# Nanobody substitutions against a bacterial lactoylglutathione lyase-like lyase

The nanobody covers a patch of this bacterial lactoylglutathione lyase-like lyase made of a helix and neighbouring loops and strands, where charged and hydrophobic side chains lie together. All structures and binding effects here are computed, not measured.

Target sequence: MEIKKILTRLYVNDINTAIEFYKKLLNQDCDLRFKYTEMNLELAQIGNILILGGNHEALKPFKDTKATFLVDSVIEFREFLLKNDAVIVRDLKKVPTGMNLTVKHLDGTIVEYVEHKNINS

Starting nanobody: DVQLQASGGGSVQAGGSLRLSCVASQNLSSNYALGWYRQVPGSQRERVALIYKTTILYAGSVEGRFTISRDNAKNSIYLQMNNLKPEDSAVYYCRALYKDSYWGQGTQVTVSS

In silico complex, binder last:
């Protein structure tokens, strides 16, 4: 079990403007950008920031999630978290980039765990 | 405790096929994630395939060649391995995971050029 990266989630209505601003602010290129059309969202990662773009209704189910942990294996984290009194918010599911899982930790913090399909490091 | 027994390993030439089987000592509920892992000497076990409810994942190196399946009536999971390559040679382990992890004893797969 390894946490590869911790991302701060940002919720915006205009993802193009946000991406250009955060590229300049962080002096980094966009690492990953994709549409999640099933949820009417577009997502972009720049450094340690995950930008979720959509209208208010599309963003509403996700705005309580405080962080995204990029991990080596979401199934390993799921079982560890369940043993440590976490509650499943959104169970294991395929997403465009791999698999995700959203849990509420024992302290009430909601965190998304993501395993990328093609990340080997 | 869940006990798992893996079988079906052996030696084949490159391009060949093998089917691994793993039998659980009891029925496994849908809460269990079931998988196949492999290990070469000197390395950690790597996940080859995972099945959890309707979700199936494969390692990129085996996608399109390997198929994981389950048969709840027989308490069994399978790994159909087609178009085998020398780099697929390893000890293969089945796993059942729900809060705790249960491993099979492993079965050797050897693929010759």
């Amino acid at each position: 079990m390894e946490i590869k990266k911790i991302l701060t989630r940002l919720y915006v209505n205009d993802i193009n403007t946000a991406i250009e601003f955060y590229k300049k602010l962080l002096n980094q290129d966009c690492d990953l950008r994709f549409k999640y059309t099933e949820m009417n969202l577009e997502l972009a990662q720049i450094g340690n920031i995950l930008i979720l773009g959509g209208n208010h209704e599309a963003l509403k189910p996700f705005k309580d999630t405080k962080a995204t942990f990029l991990v080596d294996s979401v199934i390993e984290f799921r079982e560890f978290l369940l043993k440590n009194d976490a509650v499943i918010v959104r169970d294991l599911k395929k997403v465009p980039t791999g698999m995700n899982l959203t849990v509420k930790h024992l302290d009430g913090t909601i965190v998304e765990y993501v395993e990328h399909k093609n990340i080997n490091s | 405790d869940v006990q798992l027994q893996a079988s079906g390993g052996g030696s084949v030439q490159a391009g060949g096929s093998l089917r691994l089987s793993c039998v659980a000592s009891q029925n496994l509920s849908s809460n269990y994630a079931l998988g196949w892992y492999r290990q070469v000497p000197g390395s950690q076990r790597e996940r080859v395939a995972l099945i959890y409810k309707t979700t199936i994942l494969y390692a990129g190196s085996v996608e399109g060649r390997f198929t994981i399946s389950r048969d709840n009536a027989k308490n069994s999971i399978y790994l159909q391995m087609n178009n085998l390559k020398p780099e697929d040679s390893a000890v293969y382990y089945c796993r059942a995971l729900y809060k705790d992890s249960y491993w099979g004893q492993g079965t050797q797969v050897t693929v010759s050029s």

Numbering is sequential along each chain and follows no antibody scheme. Each design is built from and compared with the reference, the best design so far.

## L50M/Y52K/K53T

Think of L50M/Y52K/K53T as a predicted downgrade to binding. In the binder's CDR2, Leu50 rests on target Ile75, Tyr52 hydrogen-bonds to target Arg78 and Asp91, and Lys53 forms a salt bridge with that aspartate. The variant cannot be placed reliably. Trading an aromatic ring for a positive charge beside Arg78 may hurt, but the three substitutions are not separated.

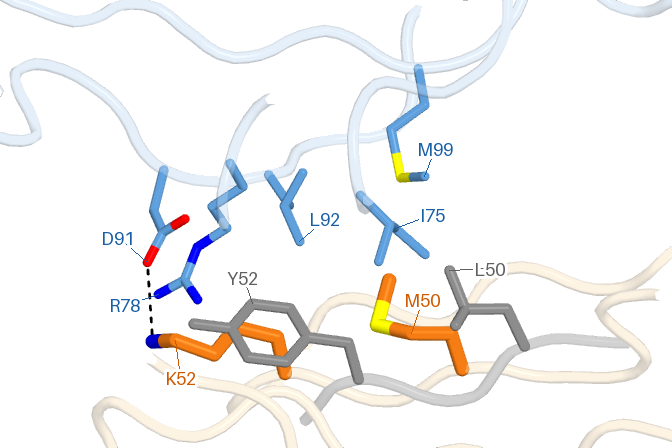
Y52K and L50M near target Ile75, Arg78 and Asp91, with old side chains gray, new ones orange and target residues blue. The close-ups each come from a single predicted structure, whose polar contacts are dashed; the text follows the consensus of the predictions, so the two can differ.

## L97F

In the L97F variant, the binder's predicted hold on the target is weaker. Binder Leu97, in CDR3, lies against Ile75 and Glu79 on the target helix. Phenylalanine is also hydrophobic, so its bulk or flat shape may be the problem, though no dependable pose confirms this.

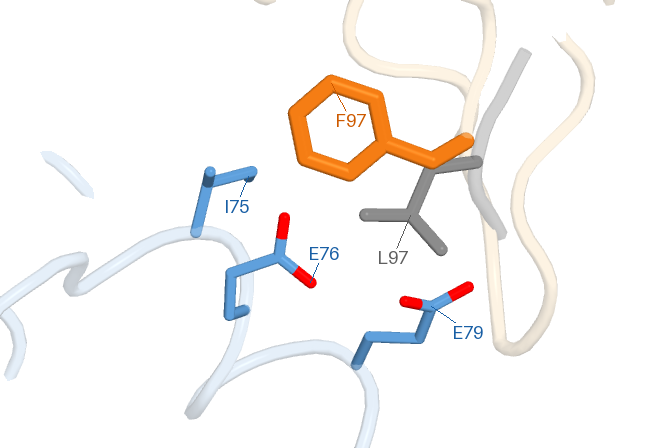
L97F beside target Ile75, Glu76 and Glu79.

## K53N/L97Y/Y98R

With K53N/L97Y/Y98R, interaction with the target is expected to be strongly disfavoured. The binder gives up the lysine that pairs with target Asp91 and again carries a ring at position 97. Arginine replaces its Tyr98, which only grazes target Glu79 and Leu82. The new contacts are uncertain, and several penalties may be adding up.

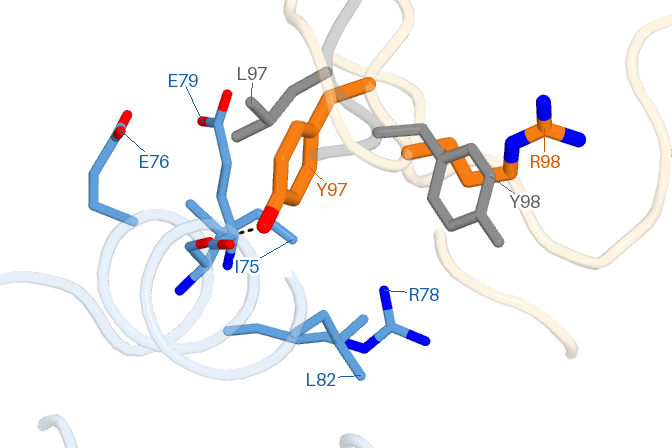
L97Y and Y98R near target Ile75, Arg78, Glu79 and Leu82.

## K53H

The computed effect of K53H on binding is negative. Histidine is shorter than lysine and mostly neutral, so it probably cannot maintain the salt bridge to target Asp91. That inference rests on the old contact, since the variant has no trustworthy pose.

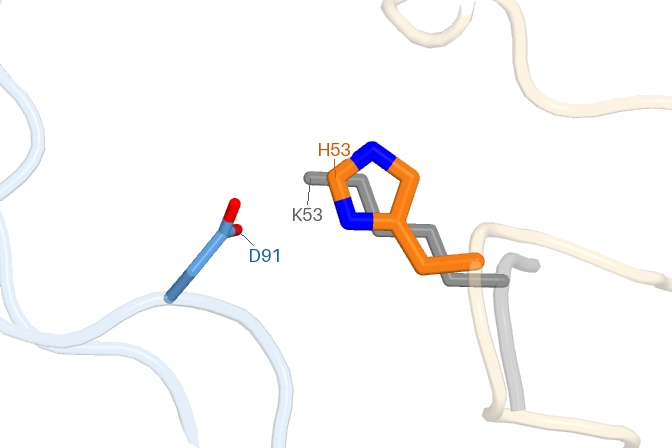
K53H beside target Asp91.

## Y52R/L57I

Given Y52R/L57I, the binder is predicted to bind much worse. Binder Tyr52 normally lies against target Arg78, Asp91 and Leu92, while binder Leu57 meets target Met99. No convincing complex emerges. As with the earlier lysine, a positive charge at position 52 may repel Arg78, although the branched isoleucine could also contribute.

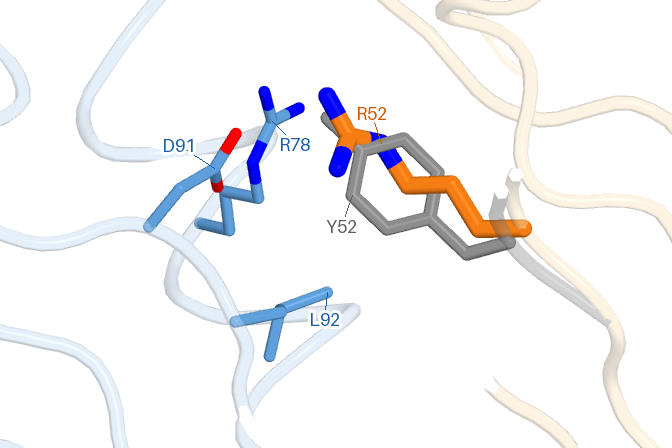
Y52R laid onto the reference pose, near target Arg78, Asp91 and Leu92.

## T55I/L57M

Think of T55I/L57M as a predicted upgrade. Binder Thr55 only skims target Leu92, Lys94 and Met99, whereas isoleucine settles against Leu92 and Met99. Binder Met57 keeps the leucine's contact with target Met99. Better hydrophobic coverage by CDR2 is a plausible explanation, and both substitutions enter the reference.

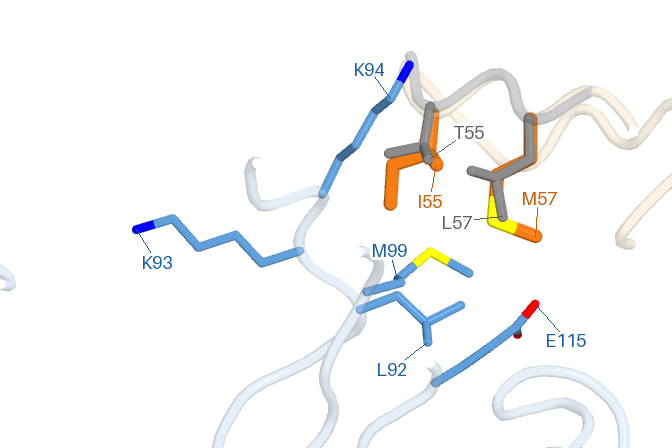
T55I and L57M near target Leu92, Lys94 and Met99.

## M57G

In the M57G variant, the modelled hold on the target is stronger. Removing the side chain gives up packing against target Met99, and the pose shifts. In the binder's framework, Tyr37 gains a hydrogen bond to target Glu76, and Arg47 reaches target Ser73 and the backbone of target Asp72.

In exchange, binder Ala33 leaves target Ile75, and binder Arg47 and Lys53 lose their salt bridges to target Glu115 and Asp91. Glycine may let the whole nanobody sit more comfortably, and it is carried forward.

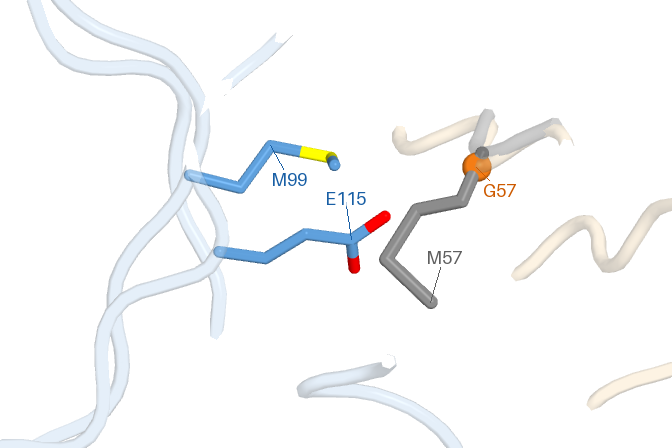
M57G near target Met99 and Glu115, with the old binder laid onto the new pose.

## Y52W/T54D

With Y52W/T54D, interaction is expected to be favoured. Binder Trp52 retains the tyrosine's packing against target Ile75, Arg78 and Leu92 without its hydrogen bonds, suggesting that aromatic surface matters more than the hydroxyl. Binder Asp54, like the threonine, hardly reaches target Lys94. Binder Arg47 regains its bridge to target Glu115 but stops packing against Glu76. Both substitutions stay, with their separate contributions unknown.

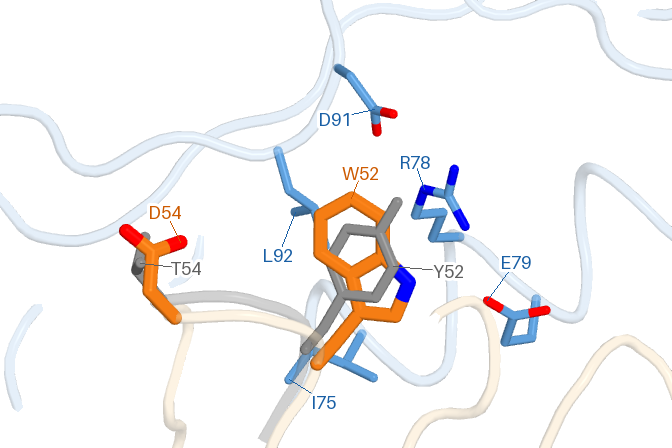
Y52W and T54D with target Ile75, Arg78, Asp91 and Leu92.

## A59L

The predicted effect of A59L is strongly negative. Binder Ala59, at the end of CDR2, brushes target Asn118, while leucine brushes target Ser121 in a shifted pose. Binder Ala33 recovers target Ile75, but the hydrogen bonds from binder Tyr37 and Arg47 to target Glu76 and Asp72 disappear. Extra bulk at the edge seems to unseat the framework.

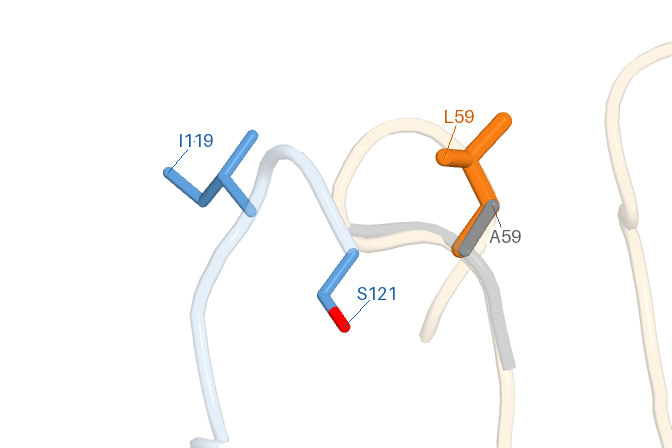
A59L near target Ile119 and Ser121, with the old binder laid onto the new pose.

## Y98G/D100P/S101A

Given Y98G/D100P/S101A, the binder is expected to bind better. In its CDR3, Gly98 makes a backbone hydrogen bond to target Glu79, which the tyrosine only grazed. Binder Pro100 abandons the aspartate's salt bridge to target Lys83, and binder Ala101 makes slight contact with Glu79.

Binder Arg47 now pairs with target Asp72 and Glu76 instead of Glu115, while binder Arg95 releases Glu76. Glycine and proline may reshape the loop to suit the helix. All three substitutions join the reference.

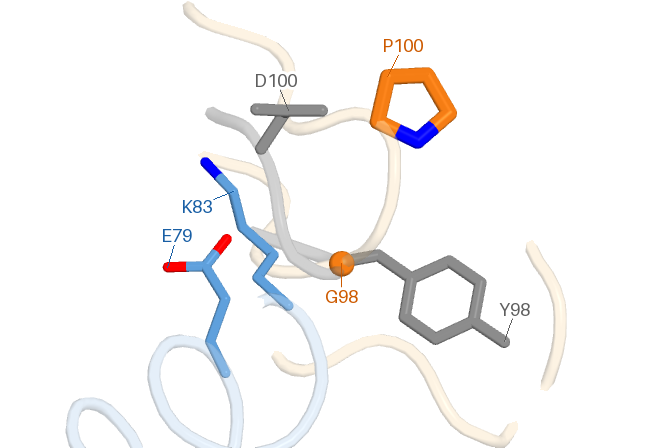
Y98G and D100P near target Glu79 and Lys83.

## I55K

Think of I55K as a computed step down in binding. Binder Ile55 now lies against target Ile75, Lys93, Lys94 and Met99. Lysine contacts Leu92 and Met99 instead, and binder Arg47 loses its packing against target Glu76. A partly hydrophobic site bordered by lysines probably suits an uncharged side chain better.

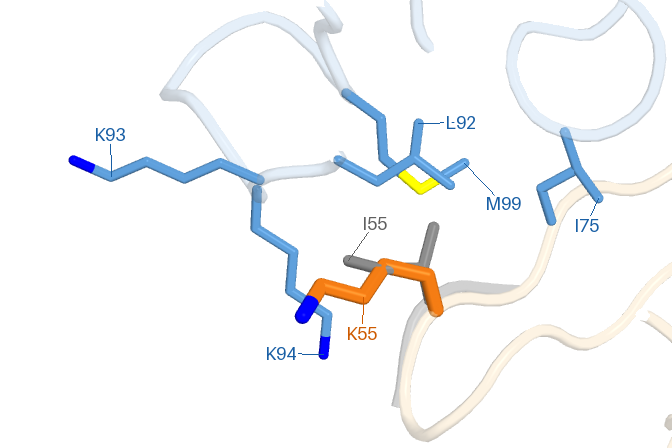
I55K among target Ile75, Leu92, Lys93, Lys94 and Met99.

## G98R/A101H

In the G98R/A101H variant, the predicted hold is weaker. Binder Arg98 replaces the backbone hydrogen bond to target Glu79 with a salt bridge, but sits near the like charge of target Arg78. Binder Arg95 loses its own bridge to Glu79, and binder His101 finds no lasting contact. The new ion pair may simply displace an existing one while adding repulsion.

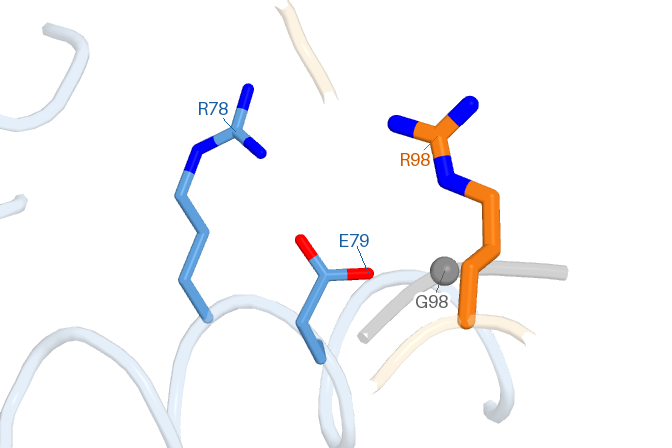
G98R beside target Arg78 and Glu79.

## G57K/G98K

With G57K/G98K, interaction is predicted to be heavily disfavoured. Binder Gly57 lightly touches target Ile75, Met99 and Glu115, and binder Gly98 bonds to target Glu79. Long, charged side chains may crowd either site, but without a reliable pose or separate tests, the cause stays open.

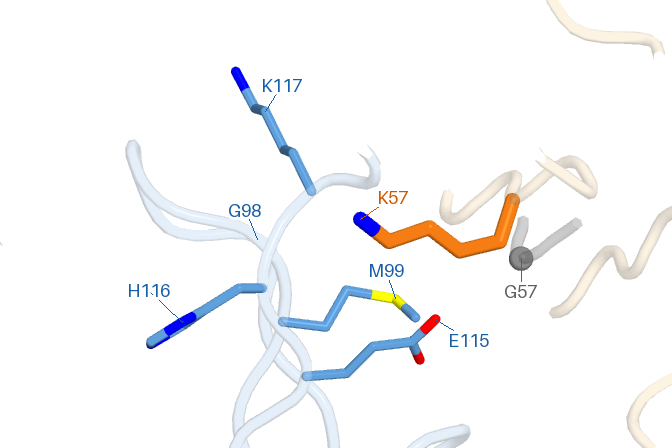
G57K near target Met99, Glu115 and Lys117.

## L50A/I56M/L97F

The modelled effect of L50A/I56M/L97F is strongly negative. Shortening binder Leu50 keeps contact with target Ile75 but loses Glu76. Binder Phe97 adds Ile75 to the leucine's contacts with target Glu76 and Glu79, while binder position 56 remains marginal. Binder Arg47 trades its salt bridge with target Asp72 for one with Glu115. A poorer fit along the helix is plausible, consistent with L97F alone.

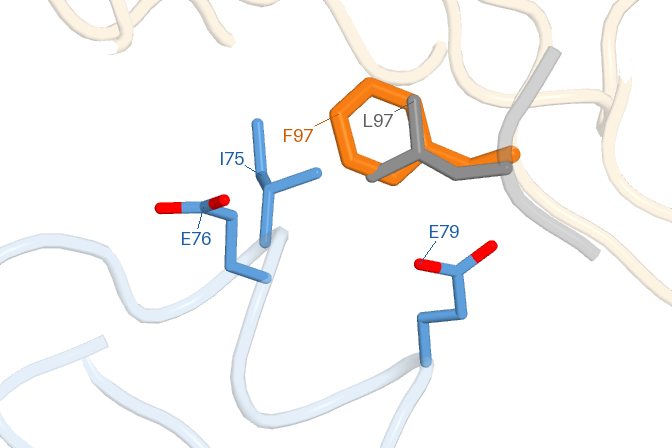
L97F against target Ile75, Glu76 and Glu79.

## I56M/L97K

Given I56M/L97K, the binder is expected to bind far worse. Binder Ile56 scarcely meets target Met99, whereas binder Leu97 rests against target Glu76 and Glu79. Lysine might seem a natural partner for those acids, yet the variant has no credible pose. Leucine's shape may matter more than charge pairing, though the methionine cannot be excluded as a cause.

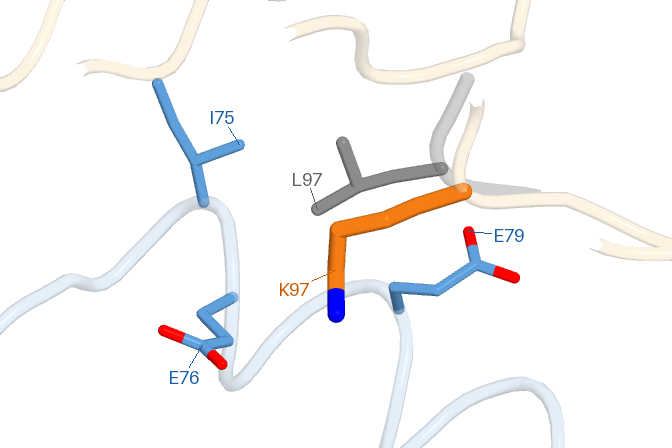
L97K near target Ile75, Glu76 and Glu79.

## N31Q/D54W/I56L

Think of N31Q/D54W/I56L as a large predicted downgrade. In the binder's CDR1, Gln31 keeps the backbone hydrogen bond to target Arg78 and adds another hydrogen bond to it. Binder positions 54 and 56 still only skim target Lys94 and Met99. The contacts do not explain this result.

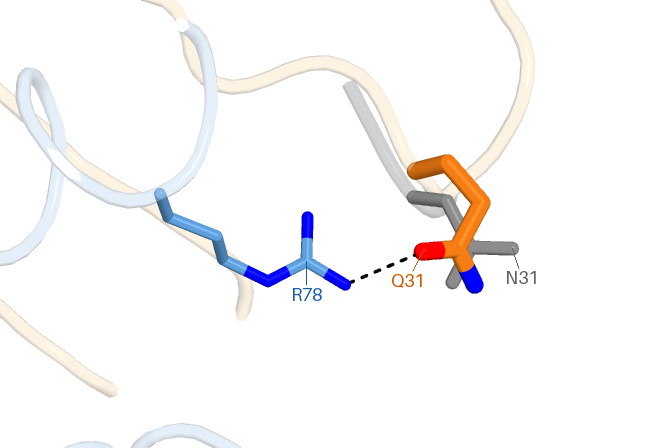
N31Q beside target Arg78.

## The resulting design and the target's preferences

The best design carries Y52W/T54D/T55I/L57G/Y98G/D100P/S101A. It is predicted to bind far better than the starting nanobody, with a confidently modelled interface.

Final sequence: DVQLQASGGGSVQAGGSLRLSCVASQNLSSNYALGWYRQVPGSQRERVALIWKDIIGYAGSVEGRFTISRDNAKNSIYLQMNNLKPEDSAVYYCRALGKPAYWGQGTQVTVSS

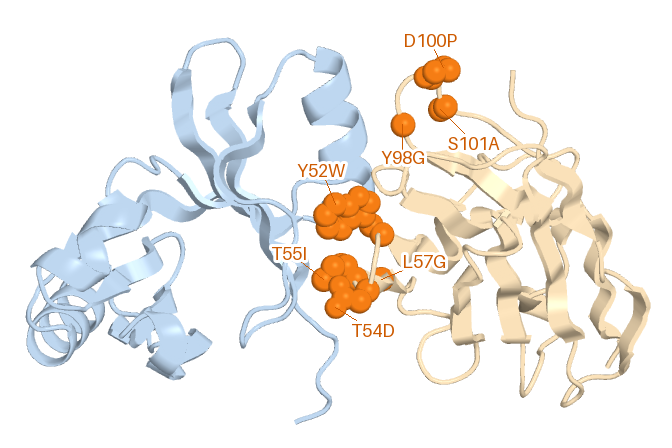
The final complex, with the target pale blue, the binder pale orange and side chains that differ from the start as orange spheres.

The predictions favour hydrophobic coverage around target Ile75, Leu92 and Met99, supplied by binder Leu50, an aromatic residue at 52 and isoleucine at 55. Against the target helix, they favour leucine at binder position 97. Glycine suits binder position 57, and apparently 98, where the backbone bonds to target Glu79. The target's acids also take polar partners: binder Tyr37 meets Glu76, binder Arg47 meets Asp72 and Glu76, and binder Arg95 meets Glu79.

On the binder, single substitutions argue against lysine at 55, leucine at 59 and phenylalanine at 97. Combined substitutions suggest, less firmly, avoiding positive charges at 52, 57, 97 and 98, even where a target acid lies within reach.